Target: ThiamineS protein from Bacillota.

Target sequence: MTIYLPTPLRRHAGGAREVEVSGSTIREVFTGLKENYPDLASQLWDDEADDLKKYLSVFLNDENVRNLQGPDTPVGEKDEISVIPAIAGGSR

Starting antibody Fv, numbered sequentially along each chain: VH: QVQLVQSGAEVKKPGSSVKVSCEASGVTFKLYIYSWVRQAPGQGLEWMGGIFLAADSINYAQKFQGRVTITADGLTSTVYMELSRLRSEDTAVYFCARIFLLRRDLDLGFEIWGQGTMVTVSA VL: DIQMTQSPSSLSASVGDRVTITCRASQSIDWGLNWYQQKPGKAPSLLIFSADKLQSGVPSRFSGSGSGTDFTLTISSLQPEDFATYYCQQVDSLPWTFGQGTKVEIK

Co-folded model of the target and the binder:
């Protein structure tokens, strides 16, 4: 499956617009980035929180994973994952 | 086919507030980032802040922090910007603008702009 | 905040001229740069995104180049409808900031 990257993050993947990944959950996919894209992984995943970086929005197809099961959200081979830089930090 | 239609021009006194509306046509209102950008007469463009409803995310430029409030109504597909404690230097055209987020194209361009709302602050 | 500096502030050119406008960022923004055209009394219109990608419907005489801190908008053969003010914008880091603009006038 594919993670699509916004322009500000592409430097952490050698300028690529997308990266190919595997895994059965959002957690496995994003922690699995450490194998081939360690710099990108450090930008997207918070090891201390065991969760996505709080300033990022991650969409599984058209759904925000925070409205699903968060890091435990199941993913399949046909799914498309989009990383969107949050318009940072605000409460609702 | 998508349009952003803003509310009409306003004349305000110093110290008051203004609330400008921006109505989006179309069905996927929550899946876009909406921003407010202002332009004083004869001056350049200044980003004020933005909202992304699908992510429950709002951000304000530090210059406007504490004076600007951006809200949205998903039922009417309308974004609002309220600027308080107005001063004469807040006289500007206020634009709303939208980033379309395609799952495969995350390039962050403001592709759709409202027509602009002139706000004049004078005693 | 990332400051965006455009050069020149204004220029005069004839129809058919090649026009080059530069934009410099105060720190690296990689490819996170957009270009807009604005005509008097109108909203800005997106021309170029991600430094060198042409927006749909924009004539091919417009092109963008550069990365990092130094960027260029080129109009290969200026047309009468290209009389406008041009702005660069960085979208690498919040707050998203614009250059001060370049006014293109036709002689």
């Amino acid at each position: 499956m594919t993670i699509y990257l916004p322009t500000p993050l592409r430097r952490h993947a050698g300028g690529a617009r997308e990266v190919e990944v595997s895994g059965s959950t959002i957690r496995e996919v994003f922690t699995g980035l450490k194998e081939n894209y360690p710099d990108l992984a450090s930008q997207l995943w918070d090891d201390e929180a065991d969760d996505l970086k709080k300033y990022l929005s991650v969409f599984l197809n058209d759904e925000n994973v925070r409205n699903l099961q968060g890091p435990d959200t199941p993913v399949g081979e046909k799914d498309e994952i989009s990383v969107i830089p949050a318009i940072a930090g605000g409460s609702r | 086919q998508v349009q952003l239609v803003q509310s009409g021009a306003e004349v305000k006194k110093p110290g008051s507030s203004v609330k400008v509306s921006c109505e989006a046509s179309g069905v996927t209102f929550k899946l876009y980032i909406y921003s407010w950008v202002r332009q004083a007469p004869g001056q350049g463009l200044e980003w004020m802040g933005g909202i992304f409803l699908a992510a429950d995310s709002i951000n304000y430029a530090q210059k406007f922090q504490g004076r600007v409030t951006i809200t949205a109504d998903g039922l009417t597909s309308t974004v609002y910007m309220e600027l308080s404690r107005l001063r004469s230097e807040d006289t500007a055209v206020y634009f709303c603008a939208r980033i379309f987020l395609l799952r495969r194209d995350l390039d962050l361009g403001f592709e759709i702009w409202g027509q602009g709302t002139m706000v004049t602050v004078s005693a | 905040d990332i400051q965006m500096t455009q050069s020149p502030s204004s220029l005069s050119a004839s129809v058919g001229d090649r026009v080059t406008i530069t934009c410099r960022a105060s720190q690296s923004i990689d490819w996170g740069l957009n270009w807009y055209q604005q005509k008097p009394g109108k909203a800005p219109s997106l021309l170029i995104f991600s430094a060198d990608k042409l927006q749909s419907g924009v004539p091919s005489r417009f092109s963008g180049s550069g990365s990092g801190t130094d960027f260029t908008l080129t109009i290969s053969s200026l047309q009468p409808e290209d009389f406008a003010t041009y702005y660069c914008q960085q979208v690498d880091s919040l707050p998203w900031t614009f250059g001060q603009g370049t006014k293109v006038e036709i002689k």

All structures and changes in binding described here were predicted, and none was measured.

## Variant 1

The heavy chain received three edits: A to S at position 55, D to N at position 105 and L to F at position 106. The variant ranked far worse than the starting Fv, which remained the parent sequence.

In the parent, heavy A55 had grazed target S57, F59 and N64, and heavy D105 had formed a salt bridge with target R17. Heavy L106, in CDR-H3, had nestled against target Y4, L5, P6 and S82, with a backbone hydrogen bond to T7. The variant could not be placed reliably on the target. A rigid phenyl ring may have overfilled the leucine's site, but the three effects could not be separated.

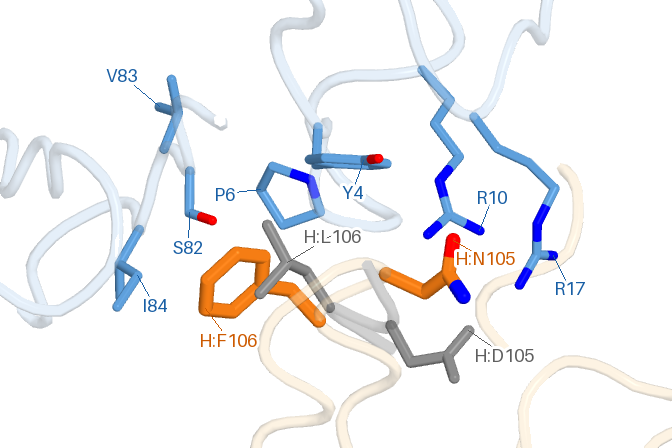
Heavy L to F at position 106 and D to N at position 105, with old side chains in gray, new ones in orange, and target residues including Y4, P6, R17 and S82 in blue. Here and below, any dashes link polar atoms that lie close in one sampled model; some don't hold up in repeat predictions, and the text doesn't count them.

## Variant 2

The light edit D to S at position 92 was predicted to destabilize the complex and was dropped.

Both side chains at this CDR-L3 position only brushed target P8, and heavy N59 gained a backbone hydrogen bond with target I87, so the contacts did not explain the decline. One possibility was that the negative charge had complemented nearby target arginines.

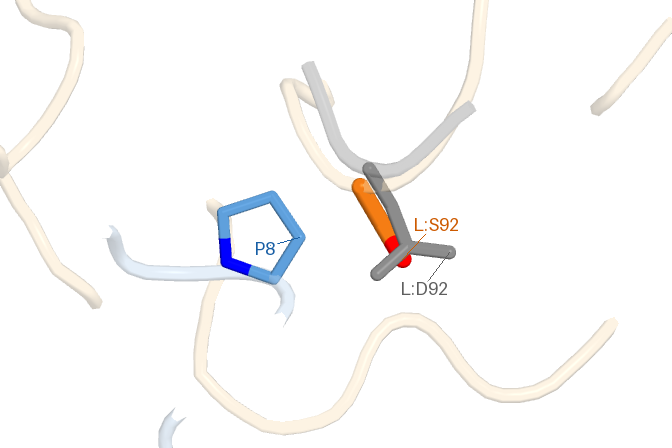
Light D to S at position 92, shown with target P8.

## Variant 3

With the heavy edit L to W at position 106, the variant ranked far worse, and the parent sequence stood.

The leucine had fitted among target Y4, L5, P6 and S82, whereas tryptophan gave no dependable model of the complex. The indole was probably too large to enter this site while the loop kept its backbone hydrogen bond to target T7. The phenylalanine in variant 1 fitted the same reading.

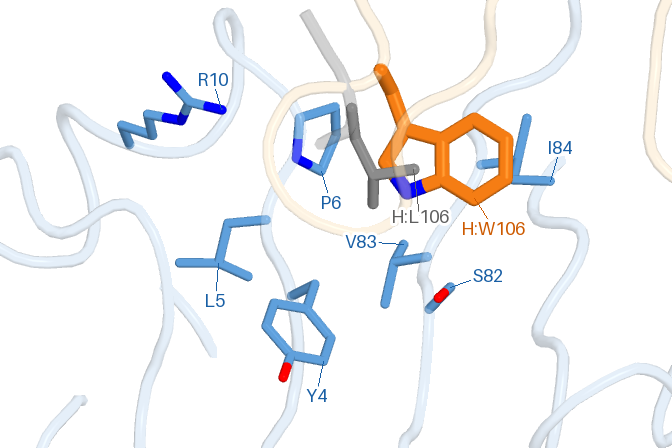
Heavy L to W at position 106, among target residues including Y4, L5, P6 and S82.

## Variant 4

The edit was light G to L at position 32. It was predicted to destabilize the complex severely and was discarded.

This CDR-L1 glycine had been just within reach of target T7. With leucine, no convincing bound arrangement emerged. Glycine has no side chain, so its scant contact may have reflected a tight gap with little room for anything larger.

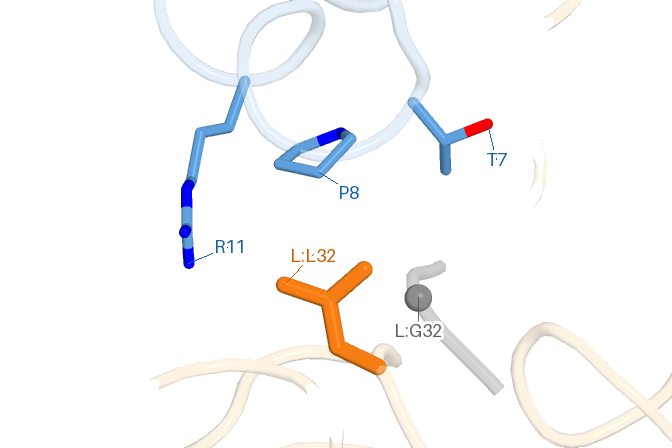
Light G to L at position 32, with target T7, P8 and R11.

## Variant 5

This variant combined heavy I to Y at position 51, heavy R to Y at position 103 and light G to T at position 32. It ranked far worse, and none of the edits was kept.

Heavy I51 had only skimmed target I87, as light G32 had target T7. Heavy R103, however, had formed salt bridges with target D62 and E80, which a neutral tyrosine could not reproduce. The variant's placement was too uncertain to read new contacts. Lost charge pairing and crowding at light position 32 were both plausible causes.

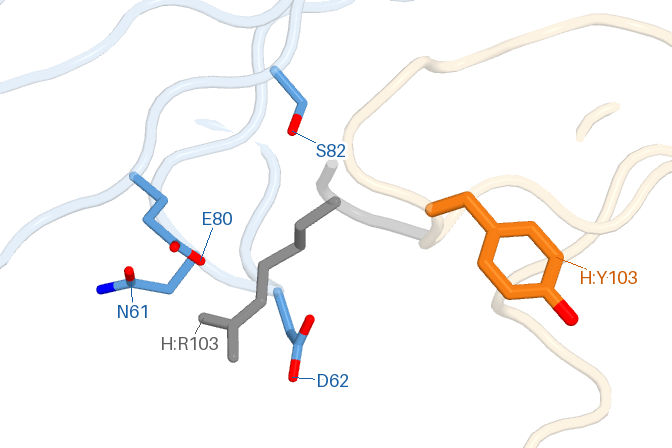
Heavy R to Y at position 103, overlaid on the parent's pose, with target N61, D62, E80 and S82.

## Variant 6

Light D to G at position 30 was predicted to stabilize the complex, and this variant became the parent sequence.

The CDR-L1 aspartate had rested against target R11 in a salt bridge, while glycine hardly reached it. Elsewhere, heavy N59 gained a backbone hydrogen bond with target I87, and heavy R103 exchanged a hydrogen bond to target N61 for packing against E80. These shifts did not clearly explain the gain. Exposed salt bridges often contribute little because water competes for both partners, and glycine may have let the loop settle more comfortably.

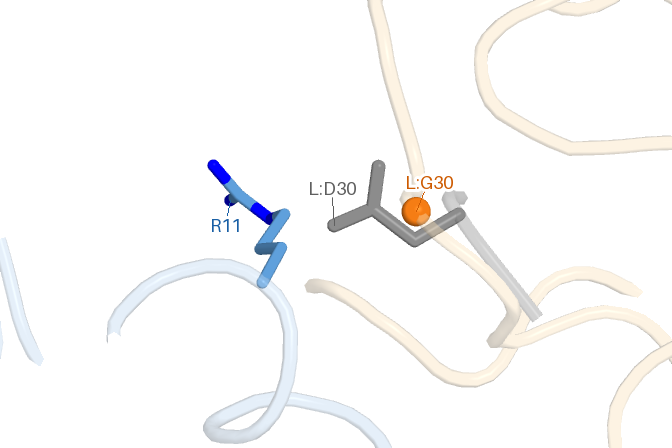
Light D to G at position 30, beside target R11.

## Variant 7

Light G to V at position 32 ranked far worse than the new parent sequence and was rejected.

Valine pressed against target T7 and P8, where glycine had merely grazed T7. Across the interface, heavy N59 lost its hydrogen bonds to the backbone of target I87 and A88, and heavy R103 lost its packing against target E80. The added bulk appeared to push the target out of position, consistent with the leucine and threonine variants here.

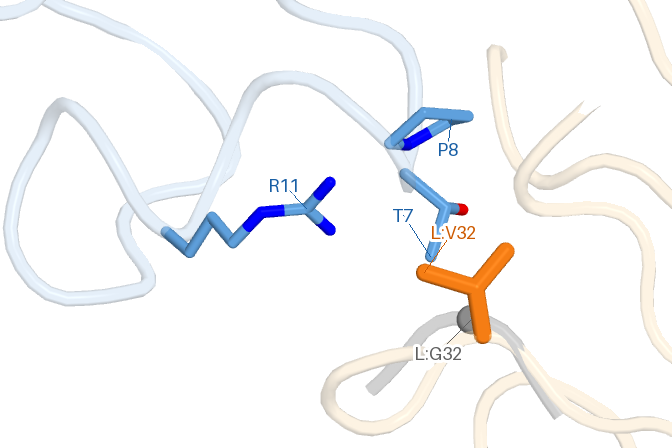
Light G to V at position 32, with target T7, P8 and R11.

## Variant 8

The light edit S to L at position 93 left the ranking essentially unchanged, so the parent sequence was retained.

The CDR-L3 serine had made no persistent target contact, and leucine reached only the edge of target G90. It probably buried too little nonpolar surface to matter.

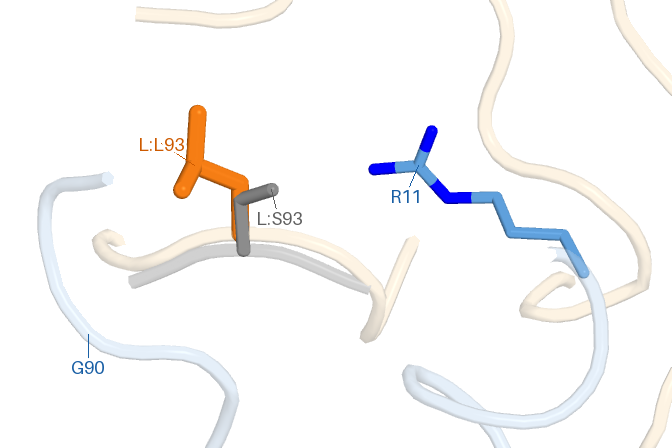
Light S to L at position 93, with target R11 and G90.

## Variant 9

Heavy L to F at position 31 came with light S to L at position 93 and light L to T at position 94. The variant ranked better, and all three edits entered the parent sequence.

In CDR-H1, heavy F31 lay against target F59, which the leucine had only brushed. Light L93 made a glancing contact with target R92, and light T94 kept little of the former leucine's packing against target I87. The aromatic pairing was a plausible source of the gain, since light L93 alone had been neutral, but neither heavy F31 nor light T94 was tested alone.

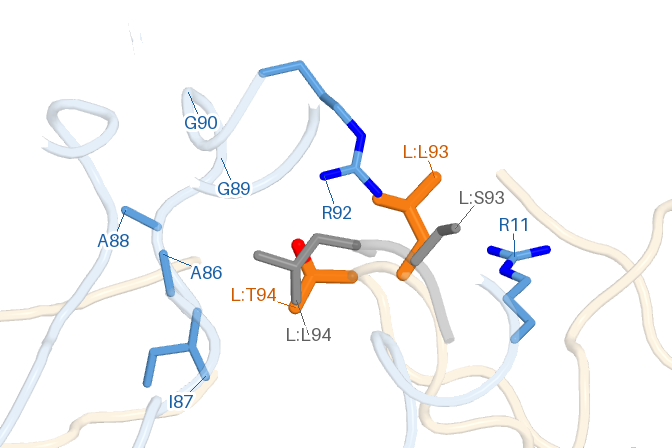
Light L to T at position 94 and S to L at position 93, with target residues including I87, A88, G90 and R92.

## Variant 10

The heavy edit L to T at position 102 was predicted to stabilize the complex and was carried into the parent sequence.

Neither residue made lasting contact with the target, so the contacts offered no explanation. A smaller, polar, beta-branched residue may have favored the bound shape of CDR-H3.

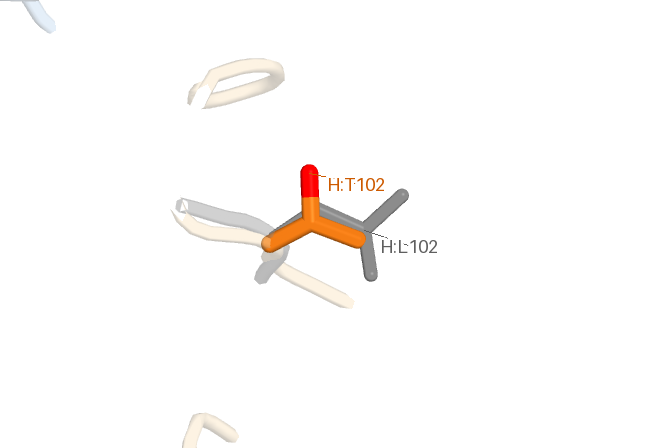
Heavy L to T at position 102, with no target residue near enough to draw.

## Variant 11

The heavy edits were S to F at position 57, N to I at position 59 and R to M at position 104. Together they ranked worse and were set aside.

In this parent, heavy S57 and N59 of CDR-H2 had hydrogen-bonded to the target backbone at A88 and I87, respectively. Heavy F57 instead leaned on target Y55 and A86, while heavy I59 kept only the packing against I87 and A88. Heavy M104 stayed against target Y4 and E80 but lacked the arginine's hydrogen bond to Y4 and salt bridge to E80. Nonpolar contact apparently could not replace these polar interactions, even with a new salt bridge between light D92 and target R92.

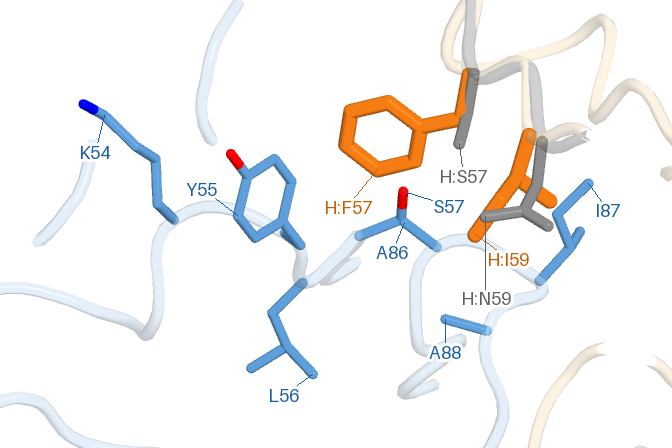
Heavy S to F at position 57 and N to I at position 59, with target residues including Y55, A86, I87 and A88.

## Variant 12

Heavy K to N at position 30, heavy R to T at position 103 and light W to E at position 31 were jointly predicted to destabilize the complex. The parent sequence stayed.

Heavy position 30 had no steady target contact either way. Heavy T103 hydrogen-bonded to target E80 but gave up the salt bridges to D62 and E80. Light W31 had covered target R11, G14 and G15, whereas glutamate only grazed T7, and light S50 lost its hydrogen bond to T7. Either the missing positive charge or the missing aromatic surface could have been responsible.

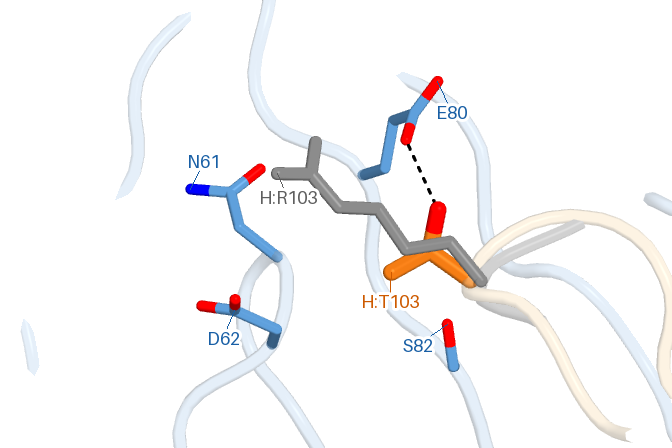
Heavy R to T at position 103, with target N61, D62, E80 and S82.

## Variant 13

On its own, heavy D to N at position 105 ranked level with the parent sequence and was not adopted.

The salt bridge to target R17 faded to a faint contact. Hydrogen bonds from heavy S57 to target A88 and from light S50 to target T7 also disappeared. These interactions seemed dispensable, which made this edit an unlikely sole cause of the result in variant 1, although the parent had since changed.

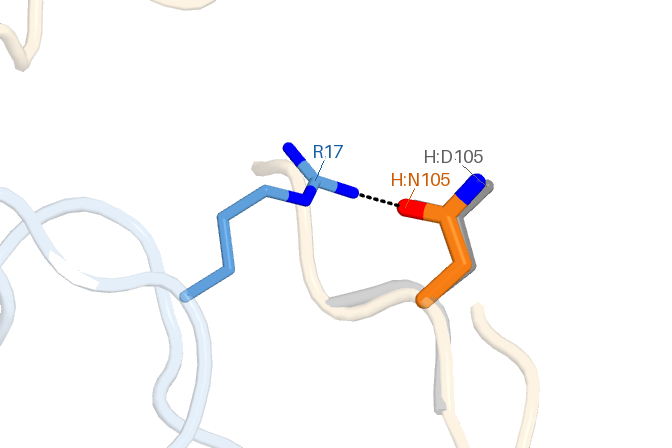
Heavy D to N at position 105, beside target R17.

## Variant 14

Predicted stability held steady after the heavy edit S to A at position 57, and the parent sequence was kept.

Lacking a hydroxyl, alanine lost the hydrogen bond to the backbone of target A88 and only skimmed I87. That bond was probably worth little more than the ones both partners could make with water.

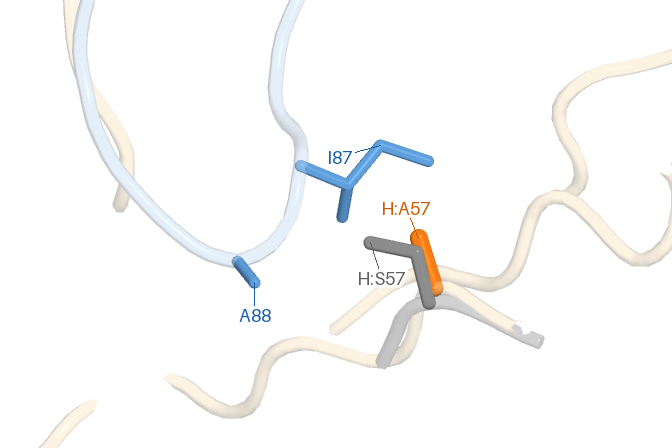
Heavy S to A at position 57, with target I87 and A88.

## Variant 15

The single heavy edit R to N at position 103 ranked worse and was dropped.

Asparagine preserved the backbone hydrogen bond to target S82 and made hydrogen bonds to target D62 and the backbone of N61. It lost the salt bridges to D62 and E80, along with the packing against N61 and E80. This isolated edit suggested that the acidic patch preferred a long, positive side chain to a short, neutral one.

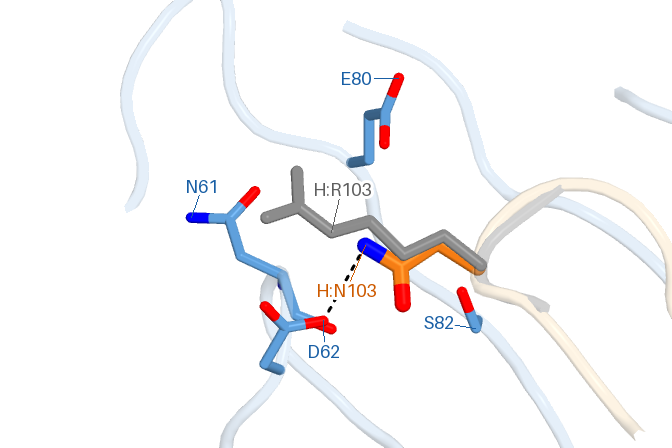
Heavy R to N at position 103, with target N61, D62, E80 and S82.

## Variant 16

The heavy chain carried F to L at position 31, R to T at position 103 and L to V at position 108. The combination was predicted to destabilize the complex and was not kept.

Heavy L31 still met target F59 and also reached I84, while heavy V108 shifted its packing from target P8 to T7 and kept P85. Heavy L101 moved from target I84 to P85. Heavy T103 retained only its backbone hydrogen bond to target S82. The lost salt bridges again looked the likeliest cause, though the rearranged packing may have contributed.

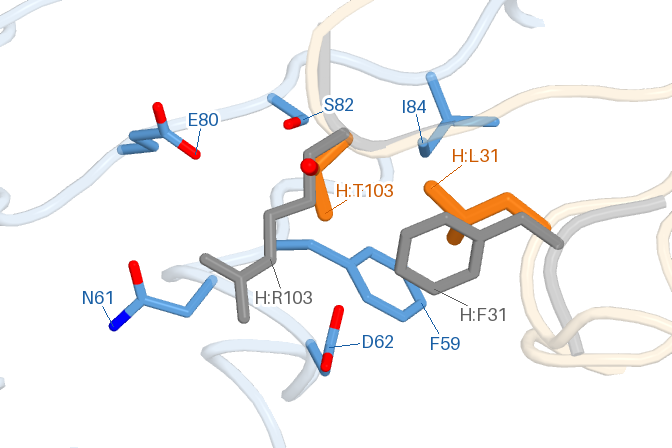
Heavy R to T at position 103 and F to L at position 31, with target residues including F59, D62, E80 and I84.

## Variant 17

Heavy I to T at position 58 made no appreciable difference to the ranking, and the parent sequence stood.

Both residues sat at the fringe of target I87 and A88, so side-chain chemistry probably mattered little. Light D92 gained a salt bridge to target R92, while heavy S57 lost its hydrogen bond to target A88.

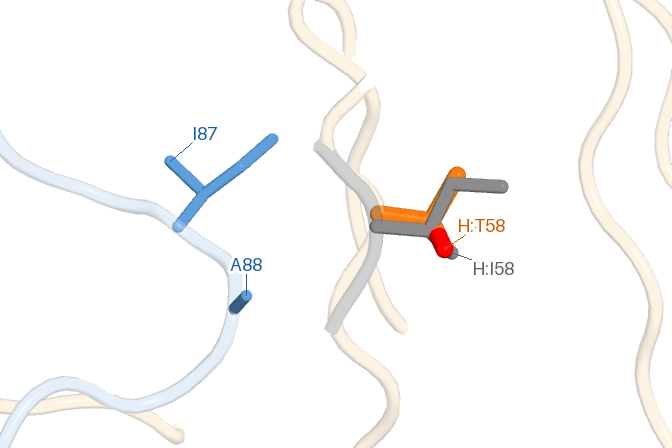
Heavy I to T at position 58, with target I87 and A88.

## Variant 18

Three heavy edits were combined: S to A at position 57, I to T at position 58 and D to N at position 105. The variant ranked about equal to the parent sequence and did not replace it.

Heavy A57 and T58 touched the target only lightly around I87 and A88. The hydrogen bond from heavy position 57, the salt bridge to target R17 and the bond from light S50 to target T7 were all absent. Edits tolerated singly were thus tolerated together, suggesting that these interactions were peripheral.

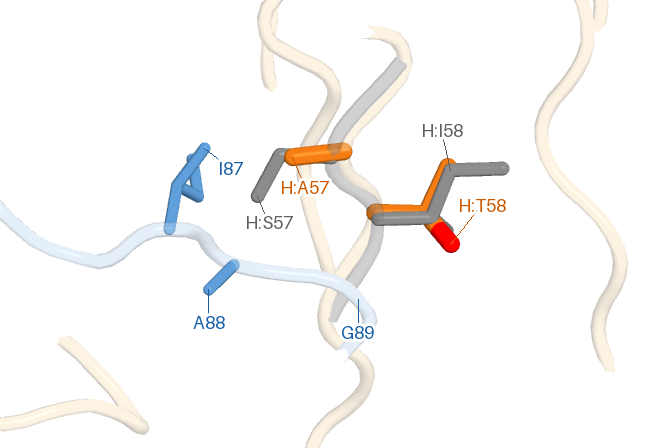
Heavy S to A at position 57 and I to T at position 58, with target I87, A88 and G89.

## Resulting design

The best design was variant 10, which ranked far better than the starting Fv and had a confidently predicted interface. Its heavy edits were L to F at position 31 and L to T at position 102. Its light edits were D to G at position 30, S to L at position 93 and L to T at position 94.

Final sequence: VH: QVQLVQSGAEVKKPGSSVKVSCEASGVTFKFYIYSWVRQAPGQGLEWMGGIFLAADSINYAQKFQGRVTITADGLTSTVYMELSRLRSEDTAVYFCARIFLTRRDLDLGFEIWGQGTMVTVSA VL: DIQMTQSPSSLSASVGDRVTITCRASQSIGWGLNWYQQKPGKAPSLLIFSADKLQSGVPSRFSGSGSGTDFTLTISSLQPEDFATYYCQQVDLTPWTFGQGTKVEIK

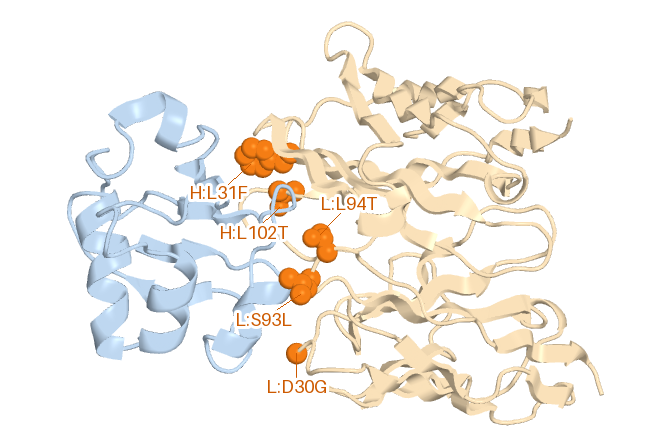
The whole final complex, with the target in pale blue, the binder in pale orange and side chains that differ from the start as orange spheres.

## What the predictions favored

The predictions favored an interface built around CDR-H3. Heavy position 106 suited leucine, fitted against target Y4, L5, P6 and S82, and heavy position 103 suited arginine, paired with target D62 and E80. Heavy R104 engaged target Y4 and E80, and heavy D107 paired with target R10 and R17, though neither was tested alone.

Around this core, the best model placed aromatic heavy F31 and F52 on target F59, light W31 over target R11, G14 and G15, and polar heavy N59 along target I87 and A88. Their individual contributions were not isolated. Single edits supported glycine at light positions 30 and 32, threonine at heavy position 102, and aspartate at light position 92, which paired with target R11 in the final model. Heavy positions 57, 58 and 105 tolerated modest edits, and light position 93 accepted serine or leucine.

The predictions argued against adding bulk at light position 32, placing a large aromatic at heavy position 106, removing the positive charge at heavy position 103, or making heavy positions 57, 59 and 104 nonpolar together.